The target is the regulator of ribonuclease activity B domain-containing protein from the Bacteroidota/Chlorobiota group.

Target sequence: MDYNKRLLRELNARVLELININGNDYESKPIRFHFYSKDENQATNLSIELYEMGGKIKPVVKFEDRWSIVAEFNNIQIEKNDIDNFTDVMVSLAEEFDCSYDGWETEM

Starting minibinder: MSKEAKAFLEAKKLAEKLGSYTANIPVKIGDELFAIQVNFEKDKNGKLQEEIRPFKDPEEVLNQ

A model of the two together, with the target as the first chain:
């Protein structure tokens, strides 16, 4: 497993600790993955791929010198294995499209 | 209880009092500095809602 993916898996563990202290979320909650790119075409290509994976894609918007991509998934469990597996995939997709992965978010 | 958990719970208490609050909780993993951002906001019913987002600090300084 590459070094960046191991660091992000550790970060996921820290986030899940906070979610657990807040009182586990047994309800399905959407998870939104964030990316950015300096190239509008690559941002569009990545968003198409994320859509084909089942993601709900927010409009690709320019913020300062880069394009923001946000993909929402409703089929991810808020638990370590599922979050890590999806994070690994998202990091690999960002690399494939020369985009930067910028984390995930959810409601608690 | 970890320092991150204590910071989270304190931020939640502030948000209950203030109606909204944003905390950026630093987390060091190996040699990298991350942050966990937590946004607290009361909805129209007065219920505190929370969003949580881990992210890495901007890399411009580290890549120079």
């Amino acid at each position: 497993m590459d070094y960046n993916k191991r660091l992000l898996r550790e970060l996921n563990a820290r986030v899940l600790e906070l979610i657990n202290i807040n009182g586990n979320d047994y309800e399905s909650k959407p998870i939104r993955f964030h990316f950015y790119s300096k190239d509008e075409n690559q941002a569009t290509n990545l968003s198409i791929e994320l859509y084909e994976m089942g993601g709900k894609i927010k409009p690709v918007v320019k913020f300062e010198d880069r394009w923001s991509i946000v993909a929402e998934f409703n089929n991810i469990q808020i638990e370590k294995n599922d979050i890590d597996n999806f994070t690994d995939v998202m990091v690999s997709l960002a690399e494939e499209f020369d985009c930067s992965y910028d984390g995930w978010e959810t409601e608690m | 209880m970890s320092k991150e958990a204590k910071a989270f719970l304190e931020a939640k208490k502030l948000a209950e009092k203030l109606g909204s609050y944003t905390a950026n909780i630093p987390v060091k993993i190996g040699d990298e500095l991350f942050a966990i951002q937590v946004n607290f906001e009361k909805d129209k019913n007065g219920k505190l809602q929370e969003e949580i987002r881990p992210f890495k600090d901007p890399e411009e300084v580290l890549n120079q």

Every structure and effect described here comes from comparing computer predictions, not from measurement.

Q: What happens when the starting binder takes F34->Y, E50->A and E51->Y?

A: The set is predicted to be beneficial, and this variant becomes the incumbent, the design to beat. In the binder's third strand, E51 formed a salt bridge with target R32 but sat near the like charges of E105 and E107. Y51 instead lies against target H34 and E105 and hydrogen bonds to H34 and D102, plausibly easing that repulsion. The pose shifts, and A50 pairs its backbone with target T106, where E50 paired with M108. In the second strand, Y34 keeps target L7 but loses L11.

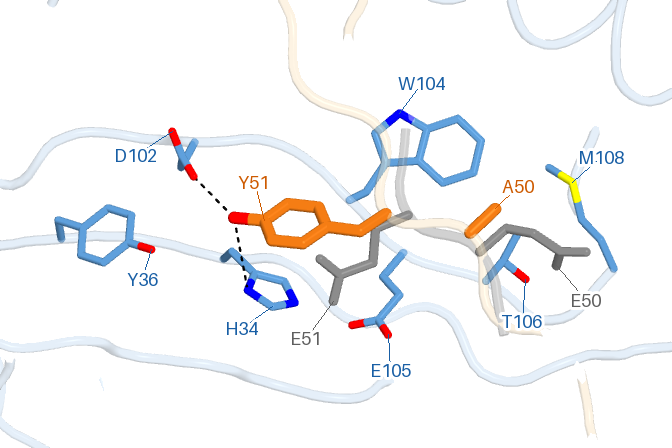
E51->Y and E50->A near target H34, D102, E105, T106 and M108, with the old binder laid onto the new pose, old side chains gray, new ones orange and target residues blue. Here and below, any dashes link polar atoms that lie close in one sampled model; only those that persist from model to model count as bonds in the text.

Q: How does the incumbent respond to F8->I, L9->H and R53->P?

A: The calculation strongly disfavors them. In the binder's helix, F8 reached target L18 and M108, whereas the smaller I8 reaches only L18, and H9 loses the faint contacts L9 had. P53 gives up the salt bridge to target D102, and proline may also distort the strand that pairs with the target.

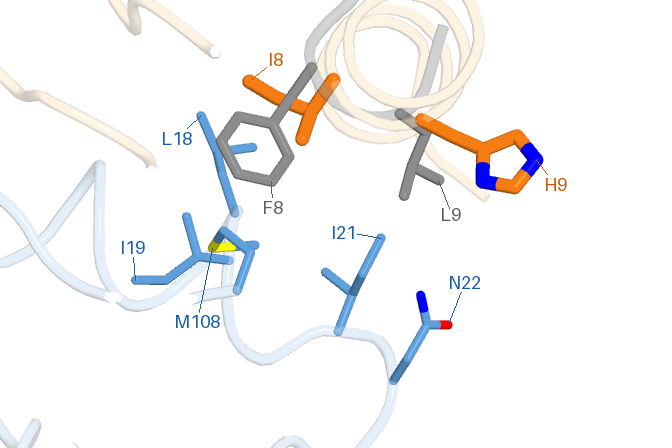
F8->I and L9->H beside target L18, I21, N22 and M108.

Q: What do E4->Y and A50->M do?

A: They are predicted to be deleterious. Like E4, binder Y4 only grazes target L18. M50 keeps the backbone bond to target T106 and adds contact with I19, but binder F8 loses target M108. The longer side chain may crowd its neighbors there.

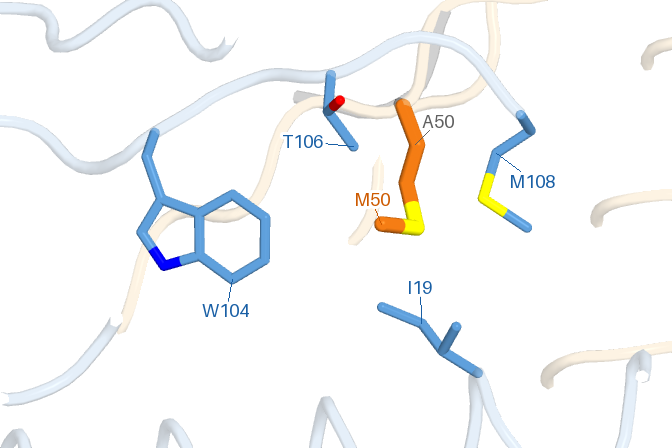
A50->M among target I19, W104, T106 and M108.

Q: How does a variant with A5->E, I29->V and V38->F fare?

A: It is favored by the calculation and becomes the incumbent. Binder V38 had no consistent contact, while F38 extends from the second strand to target V15, L18 and M108. Covering that hydrophobic patch is a likely source of the gain, though no replacement is tested alone. In the binder's helix, E5 settles against target I21, and in its first strand, V29 trades target L11 for L7 while keeping E10.

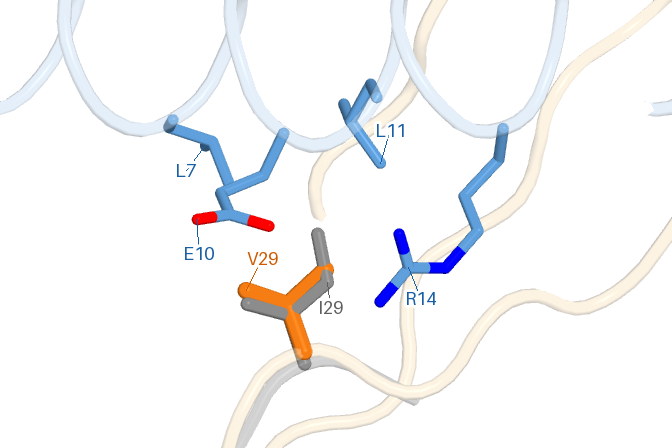
I29->V facing target L7, E10, L11 and R14.

Q: What is the effect of V29->I, F38->L and Q49->R?

A: The predicted effect is deleterious. Binder R49 replaces glutamine's hydrogen bonds with salt bridges to target E105 and E107, but brings its positive charge close to R32. I29 swaps target L7 back for L11. L38 loses the hydrophobic contacts of F38, suggesting that leucine is too short to reach the patch.

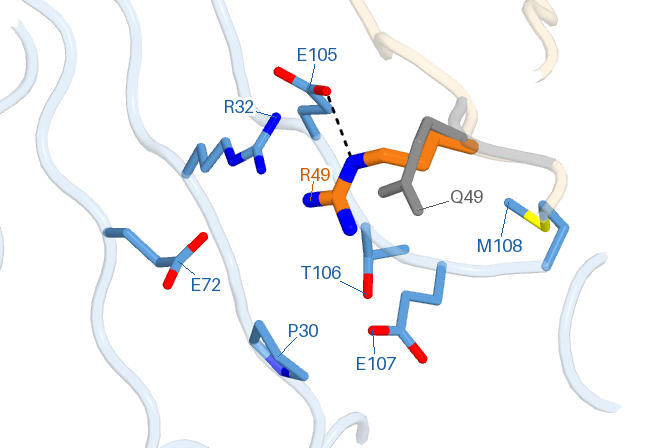
Q49->R beside target R32, E105, T106 and E107.

Q: Where do E4->L and Y51->F leave the design?

A: The calculation disfavors the pair. Binder L4 makes fuller contact with target L18 than E4 did. F51, however, lacks the hydroxyl that bonded to target D102, and in a shifted pose it leaves H34 to lie against E105 and E107. The hydroxyl may help hold the strand in place.

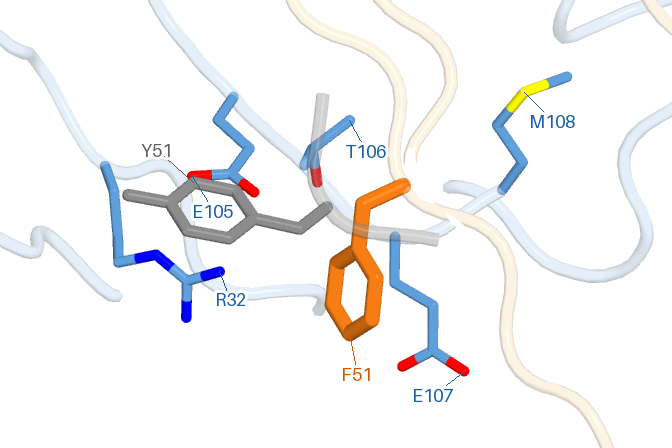
Y51->F near target R32, E105 and E107, with the old binder laid onto the new pose.

Q: What about F8->W, L48->F and Y51->R?

A: This variant is predicted to be strongly deleterious. Binder W8 keeps the partners of F8, adds target I21 and hydrogen bonds to the backbone of L18. F48 retains the backbone bond to target M108, and R51 stays against H34 and E105 while forming a salt bridge with D102. These contacts do not explain the drop.

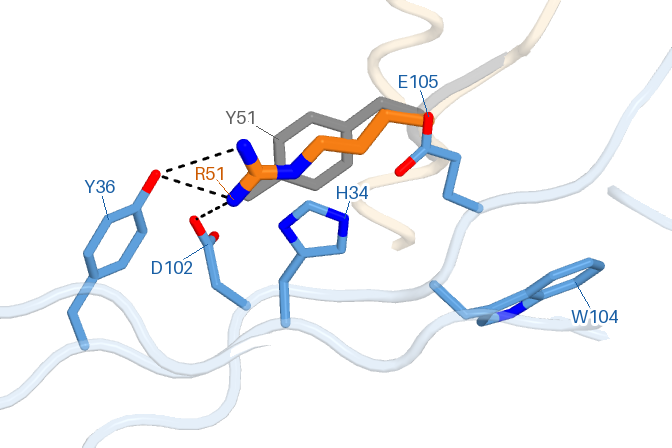
Y51->R beside target H34, D102 and E105.

Q: How are E5->D, F8->L and L48->A received?

A: They are heavily disfavored by the calculation, which no longer places the binder reliably. In the incumbent, E5 touches target I21, F8 covers L18, I19 and M108, and L48 bonds to M108 through its backbone. Every replacement shortens a side chain, and losing the F8 ring is one plausible cause.

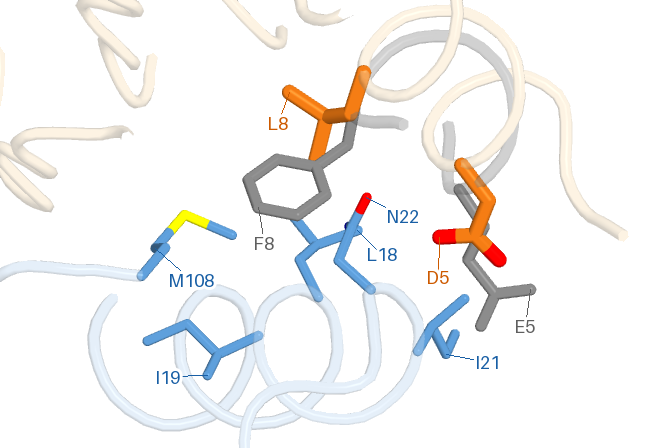
F8->L and E5->D, with target L18, I19, I21 and M108.

Q: What follows from E4->R, E5->T and F8->H in the binder's helix?

A: The predicted result is severely deleterious. Again there is no trustworthy pose, so new contacts cannot be read. Histidine is smaller and more polar than phenylalanine and may suit target L18, I19 and M108 poorly. Like the previous variant, though, this one also removes binder E5.

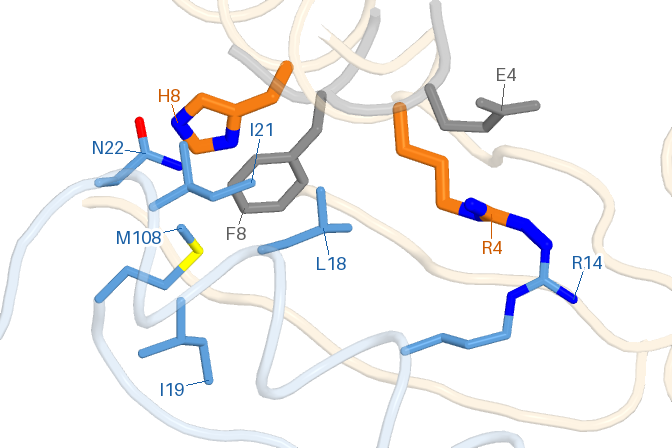
F8->H and E4->R, with target R14, L18, I19 and M108.

Q: What does the calculation make of K12->R, L48->K and K56->M?

A: They are predicted to be neutral, so the incumbent stays. The pose shifts, and in a binder loop, M56 leaves target L7 for L8, Y101 and D102. Binder R12 exchanges contact with target M108 for a hydrogen bond to N22, while K48 loses the backbone bond to M108. Gains and losses appear to cancel.

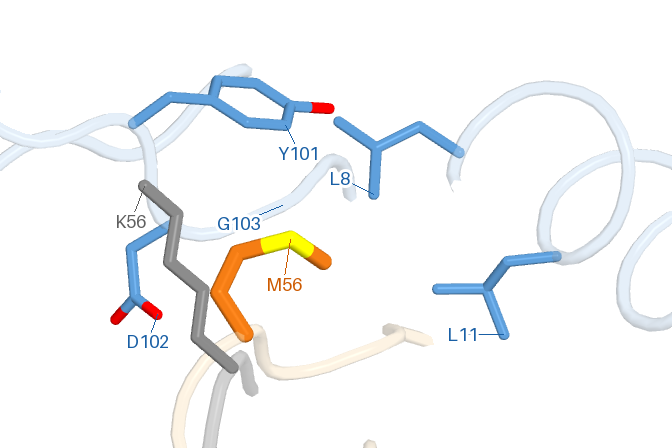
K56->M near target L8, Y101 and D102, with the old binder laid onto the new pose.

Q: What do F40->W and R53->W bring?

A: The calculation disfavors them by a wide margin. Binder W40 touches target M108 just as F40 did. W53 lies against target D102 and bonds to its backbone, but cannot form arginine's salt bridge. Together with the earlier proline variant, this suggests that a positive charge is useful there.

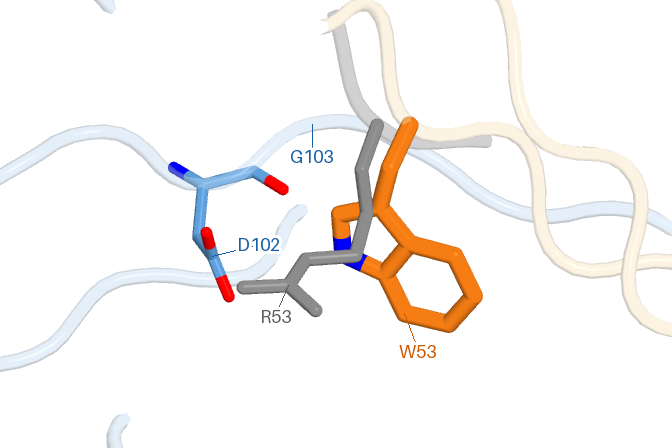
R53->W next to target D102 and G103.

Q: How do Y21->A and Q49->F compare with the incumbent?

A: The pair is predicted to be beneficial and is carried forward in a new incumbent. Binder Q49 hydrogen bonded to target R32 and the backbone of E107. F49 instead spreads across R32, E105, T106 and E107, where a flat, uncharged ring may suit the mixed charges. Binder position 21 has no lasting target contact before or after, but could act indirectly: its strand neighbor I25 now reaches target L18.

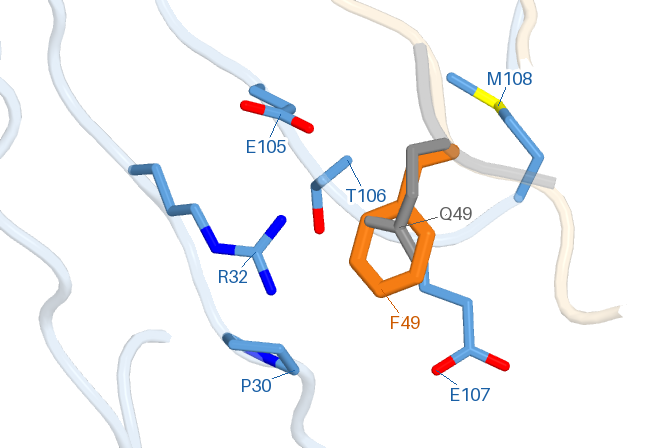
Q49->F against target R32, E105, T106 and E107.

Q: What comes of I36->T, L48->A and F49->W?

A: The variant is strongly disfavored by the calculation. Binder I36 rested on L11, R14 and V15 of the target helix, whereas the smaller, polar T36 only brushes L11 and V15. That may be the main cost, since W49 keeps its target partners and adds P30. Binder A48 also loses side-chain contact with target M108, though its backbone bond survives.

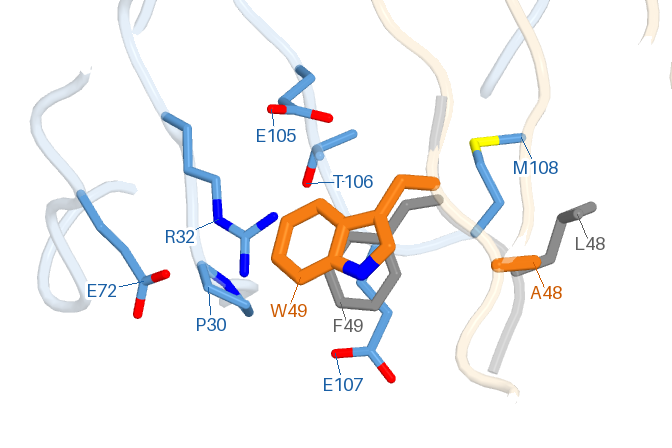
F49->W and L48->A near target P30, R32, E107 and M108.

Q: And E5->W, I36->E and A50->V?

A: A large deleterious effect is predicted. Binder W5 and V50 keep the partners of the residues they replace. E36 retains target L11 but loses R14 and V15, and puts a charge against a largely hydrophobic surface. As with threonine, the inference is that this site prefers a nonpolar side chain.

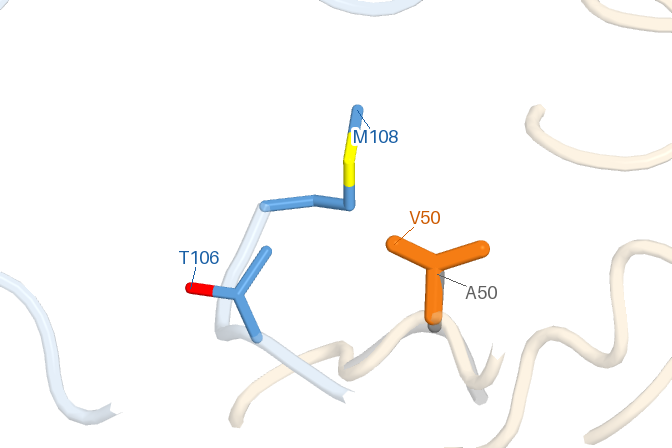
A50->V beside target T106 and M108.

Q: What happens with F40->L, F49->Y and I52->L?

A: The calculation sharply disfavors the combination. Binder L40 scarcely reaches target M108, which F40 contacted, and Y49 loses target E105. L52 preserves contact with target V15 and W104, including the backbone bond to W104. Small losses of fit may add up, but the contacts only partly explain so large a fall.

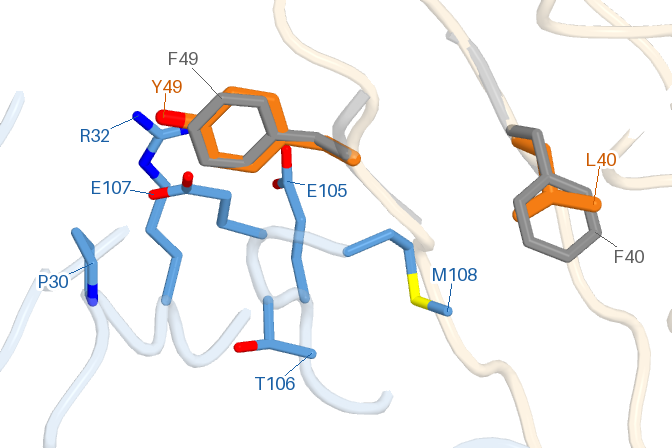
F49->Y and F40->L near target R32, E105, E107 and M108.

Q: How does the design take E5->N, K12->R and V29->T?

A: These are predicted to be deleterious. Binder N5 gains a hydrogen bond to target R14 but loses L18. T29 hydrogen bonds to target E10 but loses L7, while R12 makes fuller contact with M108. The new polar bonds apparently do not repay the lost contact with the target's leucines.

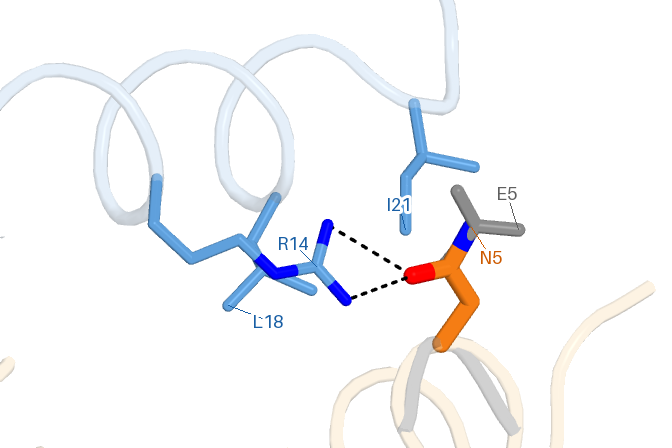
E5->N among target R14, L18 and I21.

Q: What is the verdict on L9->F, Y34->F and F38->A?

A: They are markedly disfavored, with a large predicted drop. Binder F9 leaves target I21 and only skims N22. F34 keeps target L7 but, without a hydroxyl, loses the hydrogen bond to Y3. A38 no longer reaches target V15 or L18, echoing the leucine variant and again suggesting that this position needs a large side chain.

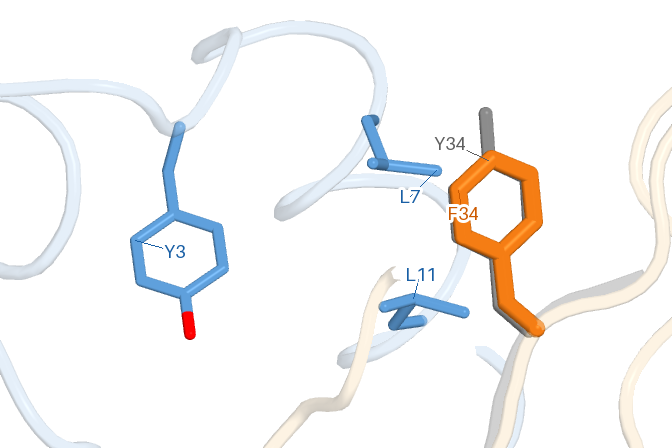
Y34->F beside target Y3, L7 and L11.

Q: What do E5->Y and P54->K change?

A: The calculation disfavors them. Binder Y5 touches target L18 and I21, as E5 did. P54 touched target L8, and K54 extends to L7 and L11 as well, but neighboring binder K56 loses its hydrogen bond to target N4 and its contact with L7. Proline may help by shaping the end of the strand, and lysine brings a charge near the leucines.

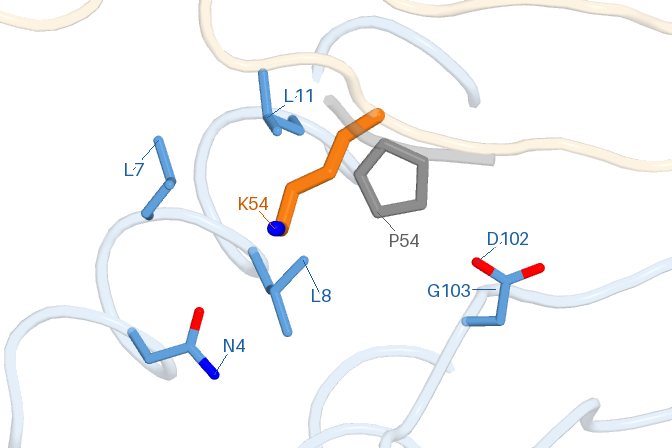
P54->K near target N4, L7, L8 and L11.

The best design overall is the last incumbent, carrying A5->E, Y21->A, I29->V, F34->Y, V38->F, Q49->F, E50->A and E51->Y. The calculation strongly favors it over the start and models its interface with confidence.

Final sequence: MSKEEKAFLEAKKLAEKLGSATANIPVKVGDELYAIQFNFEKDKNGKLFAYIRPFKDPEEVLNQ

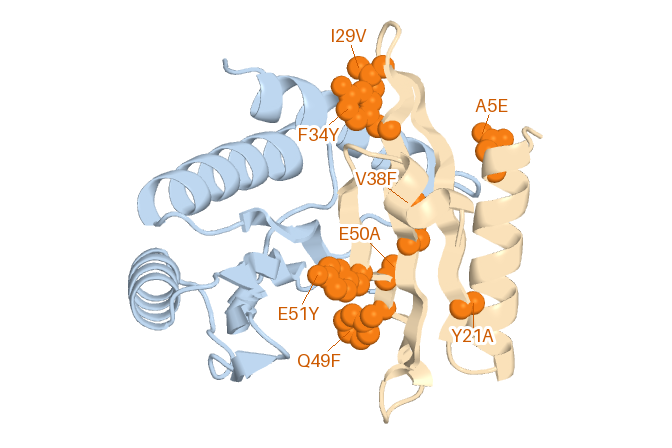
The final complex, with the target pale blue, the binder pale orange and side chains that differ from the start as orange spheres.

So what does this target want from a binder? Since replacements were made in groups, preferences at single positions remain inferences. The predictions favor a strand that pairs with the target's terminal strand, with binder L48, A50 and I52 making backbone bonds to target M108, T106 and W104. Along it, they favor phenylalanine at 49 over target R32 and E105, a small residue at 50, tyrosine at 51 and arginine at 53 to engage target D102, and proline at 54.

They also favor hydrophobic cover for the target helix: binder F8 against L18, I19 and I21, V29 against L7, I36 against L11 and V15, and F38 against V15 and L18. At the edges, binder E5 lies along target L18 and I21, Y34 hydrogen bonds to target Y3, and F40 meets target M108.

The predictions argue against replacing binder F8 with either smaller or larger residues, making position 36 polar, shrinking 38, or removing the hydroxyl at 51 or the charge at 53. Added bulk or a new hydrogen bond is no guarantee of a predicted gain, particularly when existing hydrophobic contact is given up for it.